# Shaping a minibinder against the PTS transporter subunit EIIB

The starting design is an 86-residue minibinder that lays its first and third helices against its target, the PTS transporter subunit EIIB from an uncultured Clostridium species.

Target sequence: MKDIVSGKIKVEEVAEKPKVRAKKDGLAGIAEGLLEAIGGKENIEVLDNCVTRLRLTLKDASIIDEPRIKALGAKGIMKLGSNNVQIIMGTLADPIAGEMKKLV

Starting design: SALMRDFQRLLDRVDRLFEAGMPERAFTRALDREFRRFMRRRRRAAGGRLSAEFERFLRDLFRSLKAELRPYQRRRRRRRRRAANQ

The predicted pose of the binder on its target:
Amino acid sequence: MKDIVSGKIKVEEVAEKPKVRAKKDGLAGIAEGLLEAIGGKENIEVLDNCVTRLRLTLKDASIIDEPRIKALGAKGIMKLGSNNVQIIMGTLADPIAGEMKKLV
Amino acid sequence: SALMRDFQRLLDRVDRLFEAGMPERAFTRALDREFRRFMRRRRRAAGGRLSAEFERFLRDLFRSLKAELRPYQRRRRRRRRRAANQ
């Protein structure tokens, strides 16, 4: 199992895969889905970003839905000790962070 | 883990290279050099135990990121030139 992309998602059923990109287009839809996948605004202590990544401090990093985060376009997820999570989004990191901040 | 911290530092350097506004070809070459240096360091630290599957994953992830940043860097440079020329 790879350290960077480790973790199994625990779901009741995978047959109902999210169709986030099919139902909601654009950055706002991705941002909304990411917010849900990281446990909602109540789970966020710090929401920031750099050129390539979202930089999050979460109250509980164990509840994030990693498969969904990847389905929403994440290239990778780094859990950096404690409750620090970085989501590698490439050039979408900045506009997505902006949209997410509107929702929190 | 030491691997995660090293990869985070690699990505921080990618961020800085991108923000420096380098020409696309120079930017691409710098990224390739940094990734090769990172992989060499990790192989040495792992005593040659880094799996081929994991190396391929890291290479593919970095290649994907590089492919996105190259055209974006080109567009940023054109915007900066227009602003400077007024």

On helix 1, binder M4, F7, Q8 and L11 cover a largely nonpolar patch formed by target M78, L80 and I88. Binder D12 forms salt bridges with target R53 and R55, and binder D15 pairs with R53. On helix 3, binder L61, L65, L69 and Y72 lie along target I88, K75, T52 and T91, while binder S64 and E68 make polar contacts with K75.

All structures and binding changes here are computed, not measured in the lab. Every mutation is in the binder, and each design is built from and compared with the working design, the best one so far.

## 1. Y72->M

Problem: Would we regret ordering Y72->M, going by predicted binding?

Solution: No, predicted binding improves, and this becomes the working design. On helix 3, methionine rests against target T91 just as tyrosine does. Binder L69 gains contact with target V51 and binder Q8 with M78, while a few contacts fade, including binder F7 with target M78. A slimmer side chain may let the helix settle more comfortably.

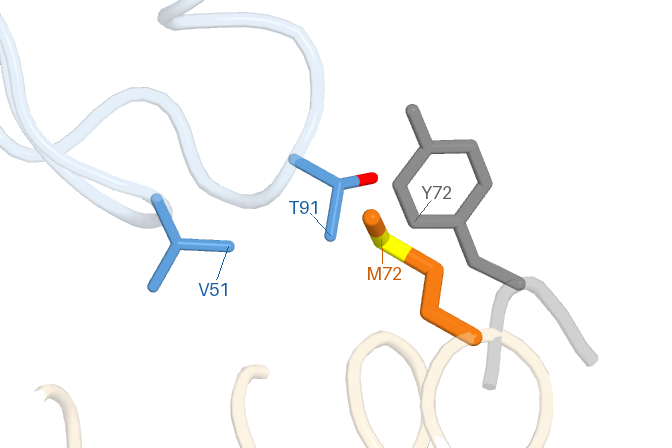
Y72->M beside target V51 and T91, with the old side chain gray, the new one orange and target residues blue. These views use one predicted model apiece and draw its polar contacts as dashes; the text goes by what most predictions agree on, which may be fewer bonds.

## 2. Q8->L

Problem: Which tag fits the predicted binding of Q8->L: better, worse or tie?

Solution: Worse, so Q8 stays. Leucine keeps the helix 1 contacts with target M78 and L80 and adds Q86, but binder D12 loses its salt bridge to target R55. A branched, greasy side chain may sit poorly at this polar edge of the patch.

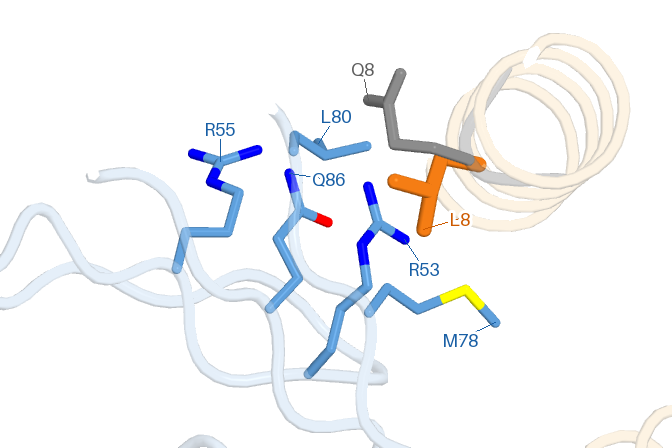
Q8->L with target R53, R55, M78, L80 and Q86.

## 3. F7->R

Problem: Is predicted binding increased, decreased or unchanged by F7->R?

Solution: Sharply decreased, and we keep F7. The phenylalanine only grazes target M78 and I88, yet with arginine the model cannot place the binder reliably. A charge is probably costly beside this nonpolar surface, and it may also disturb the binder's own packing.

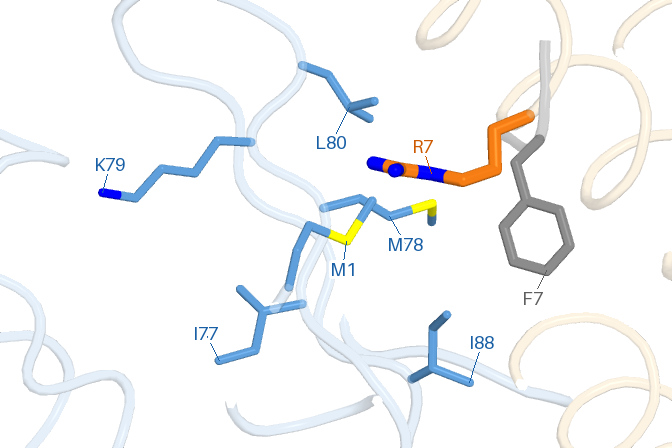
F7->R, laid onto the earlier design's pose, near target M78, L80 and I88.

## 4. E68->L

Problem: Would the binding prediction make us regret E68->L?

Solution: Probably; predicted binding gets worse, so E68 stays. This helix 3 glutamate forms a salt bridge with target K75 and hydrogen-bonds to the backbone and side chain of target T91. Leucine merely leans on T91. The binder shifts, and its S64 loses the hydrogen bond to K75, suggesting that the carboxylate helps hold the helix in position.

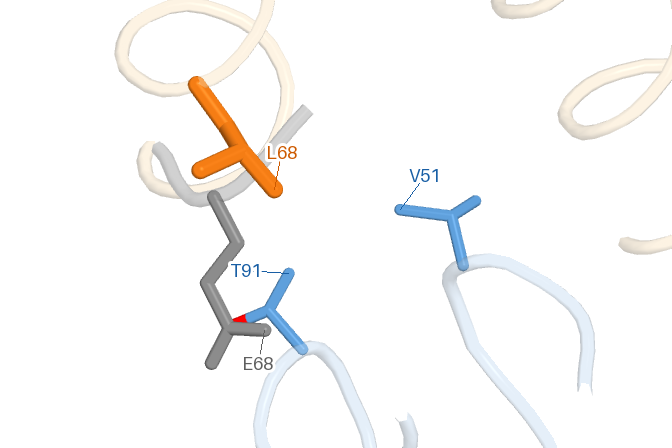
E68->L near target V51 and T91, with the old binder laid onto the new pose.

## 5. Q8->S and F57->Y

Problem: Do we tag Q8->S with F57->Y as better, worse or a tie in modelled binding?

Solution: Better, and both mutations enter the working design. Serine keeps contact with target M78 and L80 and adds a hydrogen bond to Q86. On helix 3, F57 rests on target V5, whereas tyrosine hydrogen-bonds to the backbone of target K75. Each new hydroxyl finds a partner, so either or both could account for the gain.

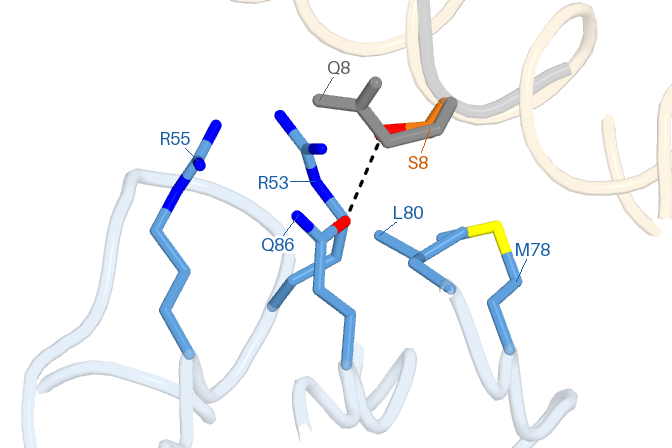
Q8->S with target R53, R55, M78, L80 and Q86.

## 6. L3->F and S64->E

Problem: Do L3->F and S64->E together increase predicted binding, decrease it or leave it unchanged?

Solution: It is essentially unchanged, and neither is adopted. Binder position 3 has no lasting contact with the target either way. At position 64, a hydrogen bond to target K75 becomes a salt bridge, which may add little because binder E68 already pairs with that lysine.

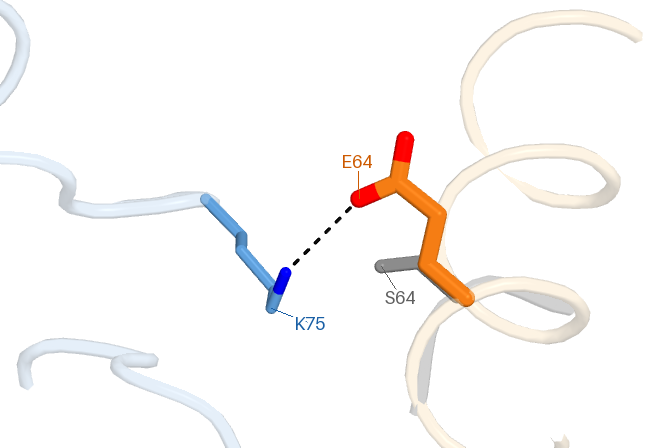
S64->E beside target K75, with the old binder laid onto the new pose.

## 7. E68->Y and L69->E

Problem: Is E68->Y with L69->E an order we would regret, on predicted binding?

Solution: Probably; predicted binding falls, and we drop both. Tyrosine touches target V51 and T91 but gives up the glutamate's polar bonds to K75 and T91. Binder L69 packs against target T52, whereas E69 finds no consistent partner. The binder shifts, and its S8 loses target L80 and Q86. Either mutation could be responsible.

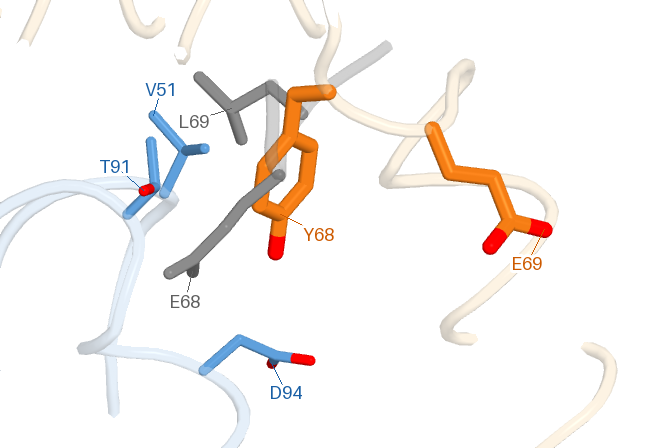
E68->Y and L69->E near target V51, T91 and D94, with the old binder laid onto the new pose.

## 8. L3->F

Problem: Better, worse or tie: what is predicted for L3->F alone?

Solution: A tie, so L3 stays. Neither side chain holds on to the target, although binder L11 picks up contact with target M78. Read with design 6, this suggests that S64->E is also close to neutral.

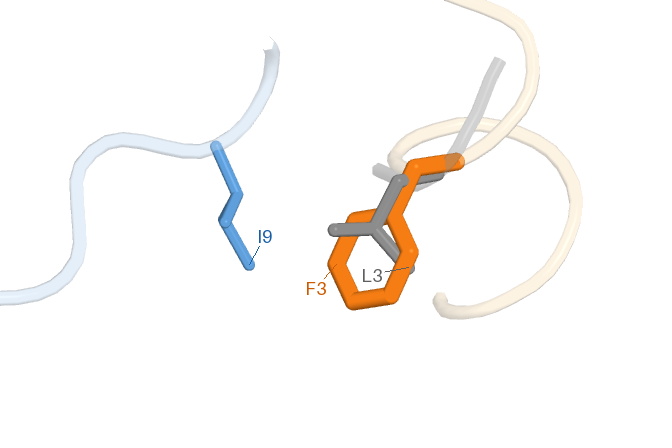
L3->F near target I9, with the old binder laid onto the new pose.

## 9. S64->T and E68->R

Problem: Should we classify computed binding with S64->T and E68->R as increased, decreased or unchanged?

Solution: Greatly decreased, and both are discarded. Threonine loses the serine's hydrogen bond to target K75 and only brushes T91. Arginine touches T91 without the glutamate's polar bonds, and binder L61 and L65 also lose K75. Replacing that lysine's negative partner with a positive charge is a plausible cause, though the mutations are not tested separately.

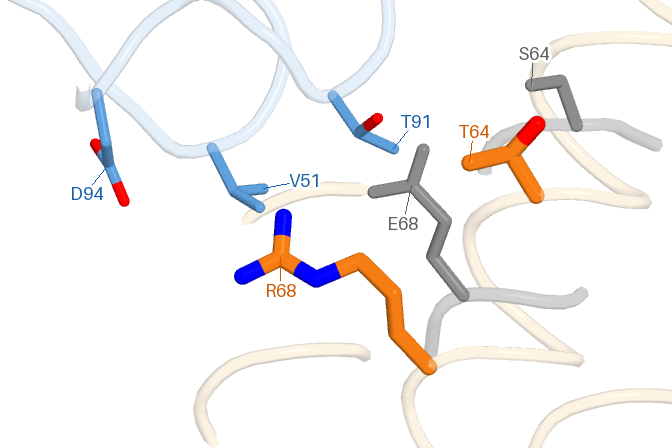
E68->R and S64->T near target V51, T91 and D94, with the old binder laid onto the new pose.

## 10. F54->L, S64->E and M72->L

Problem: Would predicted binding give us cause to regret F54->L, S64->E and M72->L together?

Solution: No, it improves, and all three join the working design. Binder position 54 stays clear of the target, E64 replaces the hydrogen bond to target K75 with a salt bridge, and L72 takes over methionine's contact with target T91. Binder M4 also reaches target K79. Since S64->E looks neutral in design 6, the leucines may contribute, but the contacts do not single out a cause.

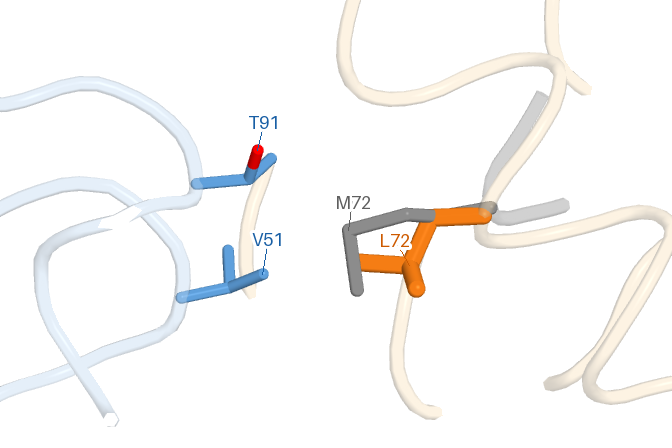
M72->L beside target V51 and T91.

## 11. F7->L and R81->A

Problem: How should we tag the predicted binding of F7->L with R81->A: better, worse or tie?

Solution: Better, and we carry both forward. Leucine keeps phenylalanine's contact with target M78 but lets go of I88, and binder E68 gains packing against target T91. Binder position 81, far along helix 3, has no regular target contact before or after. These changes do not clearly explain the gain, but position 7 evidently accepts a smaller nonpolar side chain.

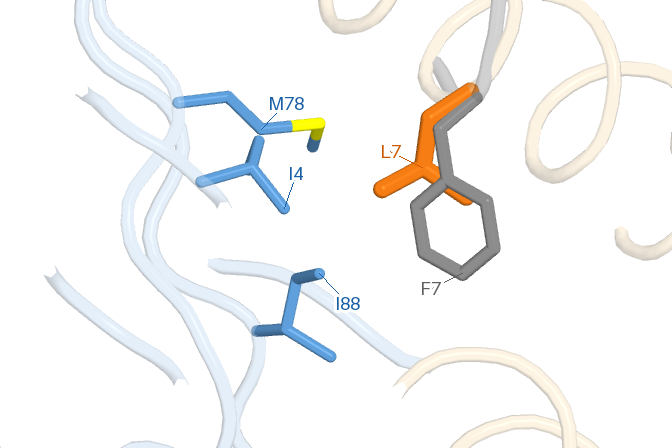
F7->L near target I4, M78 and I88, with the old binder laid onto the new pose.

## 12. E68->D

Problem: Does E68->D leave predicted binding increased, decreased or unchanged?

Solution: Decreased, so we keep E68. Aspartate still touches target T91, but the hydrogen bonds to it and the salt bridge to K75 are gone. The charge is the same and the side chain one carbon shorter, so reach appears to matter too.

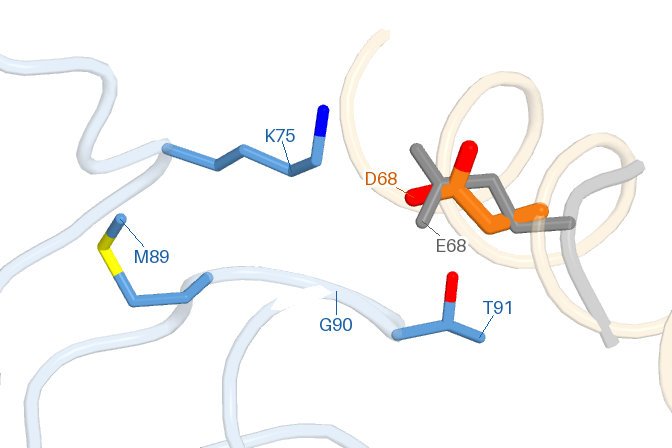
E68->D with target K75, M89, G90 and T91.

## 13. F18->L, D60->Y and L65->S

Problem: Judging by modelled binding, would we regret ordering F18->L, D60->Y and L65->S together?

Solution: Very likely; modelled binding gets far worse, and none is kept. In the working design, F18 covers target V51, D60 has no stable target contact, and L65 nestles among target T52, K75 and I88. The new design has no trustworthy pose. A small polar serine may leave a hole at position 65, but the other mutations could share the blame.

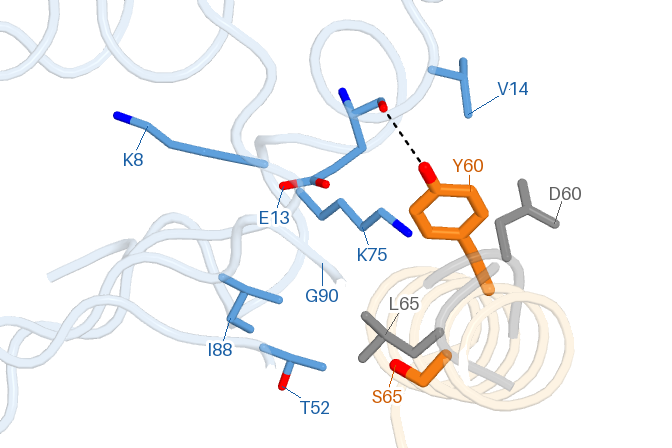
L65->S and D60->Y with nearby target residues, including T52, K75 and I88.

## 14. L3->V and L11->D

Problem: Is L3->V with L11->D predicted to be better, worse or a tie?

Solution: Far worse, and we drop both. Binder L3 has no lasting target contact, while L11 packs against target R53 and I88 and shares a backbone hydrogen bond with R53. After the mutations, the model finds no convincing placement. Burying a carboxylate at position 11 is the likelier cause, even with an arginine nearby, although valine at position 3 is not tested alone.

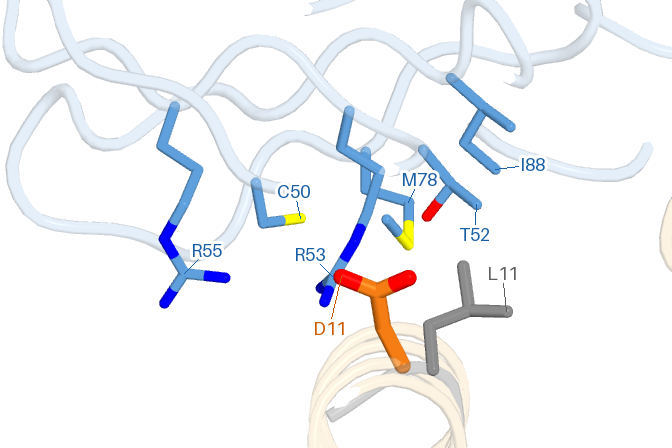
L11->D, laid onto the earlier design's pose, near target R53, M78 and I88.

## 15. E68->V

Problem: How do we classify the predicted effect of E68->V on binding: increased, decreased or unchanged?

Solution: Strongly decreased, and E68 remains. No reliable pose emerges. Valine cannot reproduce the glutamate's polar bonds to target K75 and T91, and its branching next to the backbone is also generally unfavorable in a helix.

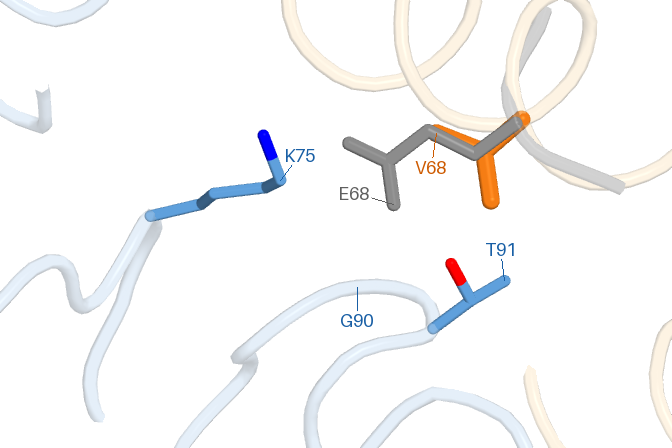
E68->V, laid onto the earlier design's pose, near target K75, G90 and T91.

## 16. R5->N and E68->M

Problem: Would we be sorry to order R5->N with E68->M, given the binding prediction?

Solution: Very likely; predicted binding is much worse, and neither is adopted. Binder position 5 just skims target L80 either way. Methionine lies against target G90 and T91 without the glutamate's polar bonds, while binder L65 loses K75 and binder L69 loses T91. Length without a carboxylate seems insufficient, though R5->N may contribute.

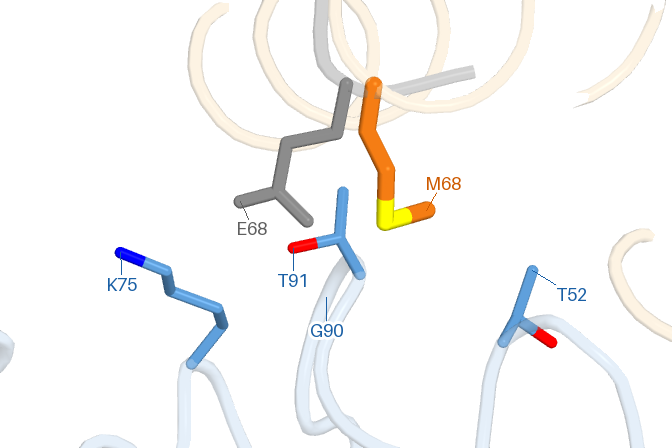
E68->M with target T52, K75, G90 and T91.

## 17. L3->F and D15->E

Problem: Which tag does L3->F with D15->E earn for predicted binding: better, worse or tie?

Solution: Tie, so the working design stands. Binder position 3 again makes no consistent target contact. On helix 1, E15 preserves the aspartate's salt bridge to target R53 and its contact with C50, and adds V51. This site appears to accept either length of acid.

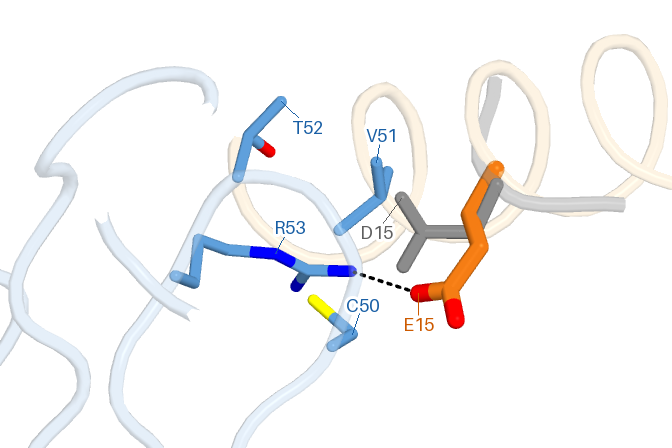
D15->E with target C50, V51, T52 and R53.

## What the target wants

Design 11 is the best overall, with a confidently modelled interface and far better predicted binding than the start. Its net mutations are F7->L, Q8->S, F54->L, F57->Y, S64->E, Y72->L and R81->A.

Final design: SALMRDLSRLLDRVDRLFEAGMPERAFTRALDREFRRFMRRRRRAAGGRLSAELERYLRDLFRELKAELRPLQRRRRRRRARAANQ

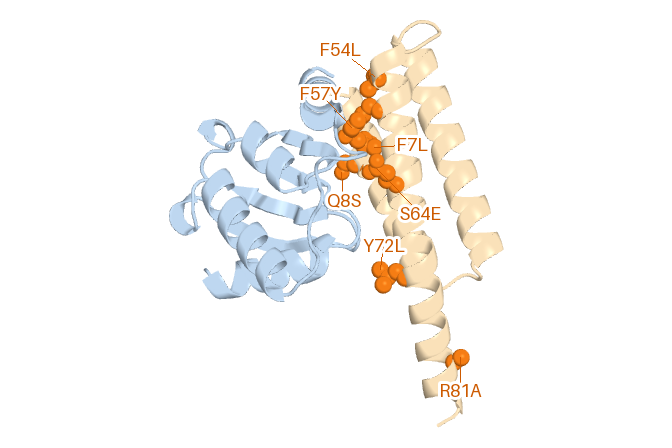
The final complex, with the target pale blue, the binder pale orange and side chains that differ from the start as orange spheres.

The predictions favor nonpolar packing flanked by well-placed acids. On helix 1, binder M4, L7 and L11 cover target M78 and I88, F18 covers V51, and acids at positions 12 and 15 meet target R53 and R55. Aspartate and glutamate both appear to serve at position 15. On helix 3, leucines at 61, 65, 69 and 72 follow target I88, K75, T52 and T91. The hydroxyls of binder S8 and Y57, favored as a pair, reach target Q86 and the K75 backbone.

The clearest preference is for glutamate at binder position 68, linking target K75 and T91: every design that replaces it is predicted to bind worse, even with aspartate. The predictions also argue against arginine at position 7 and leucine at 8. Less certainly, because these come with other mutations, they disfavor trading the leucines at 11, 65 and 69 for polar or charged side chains.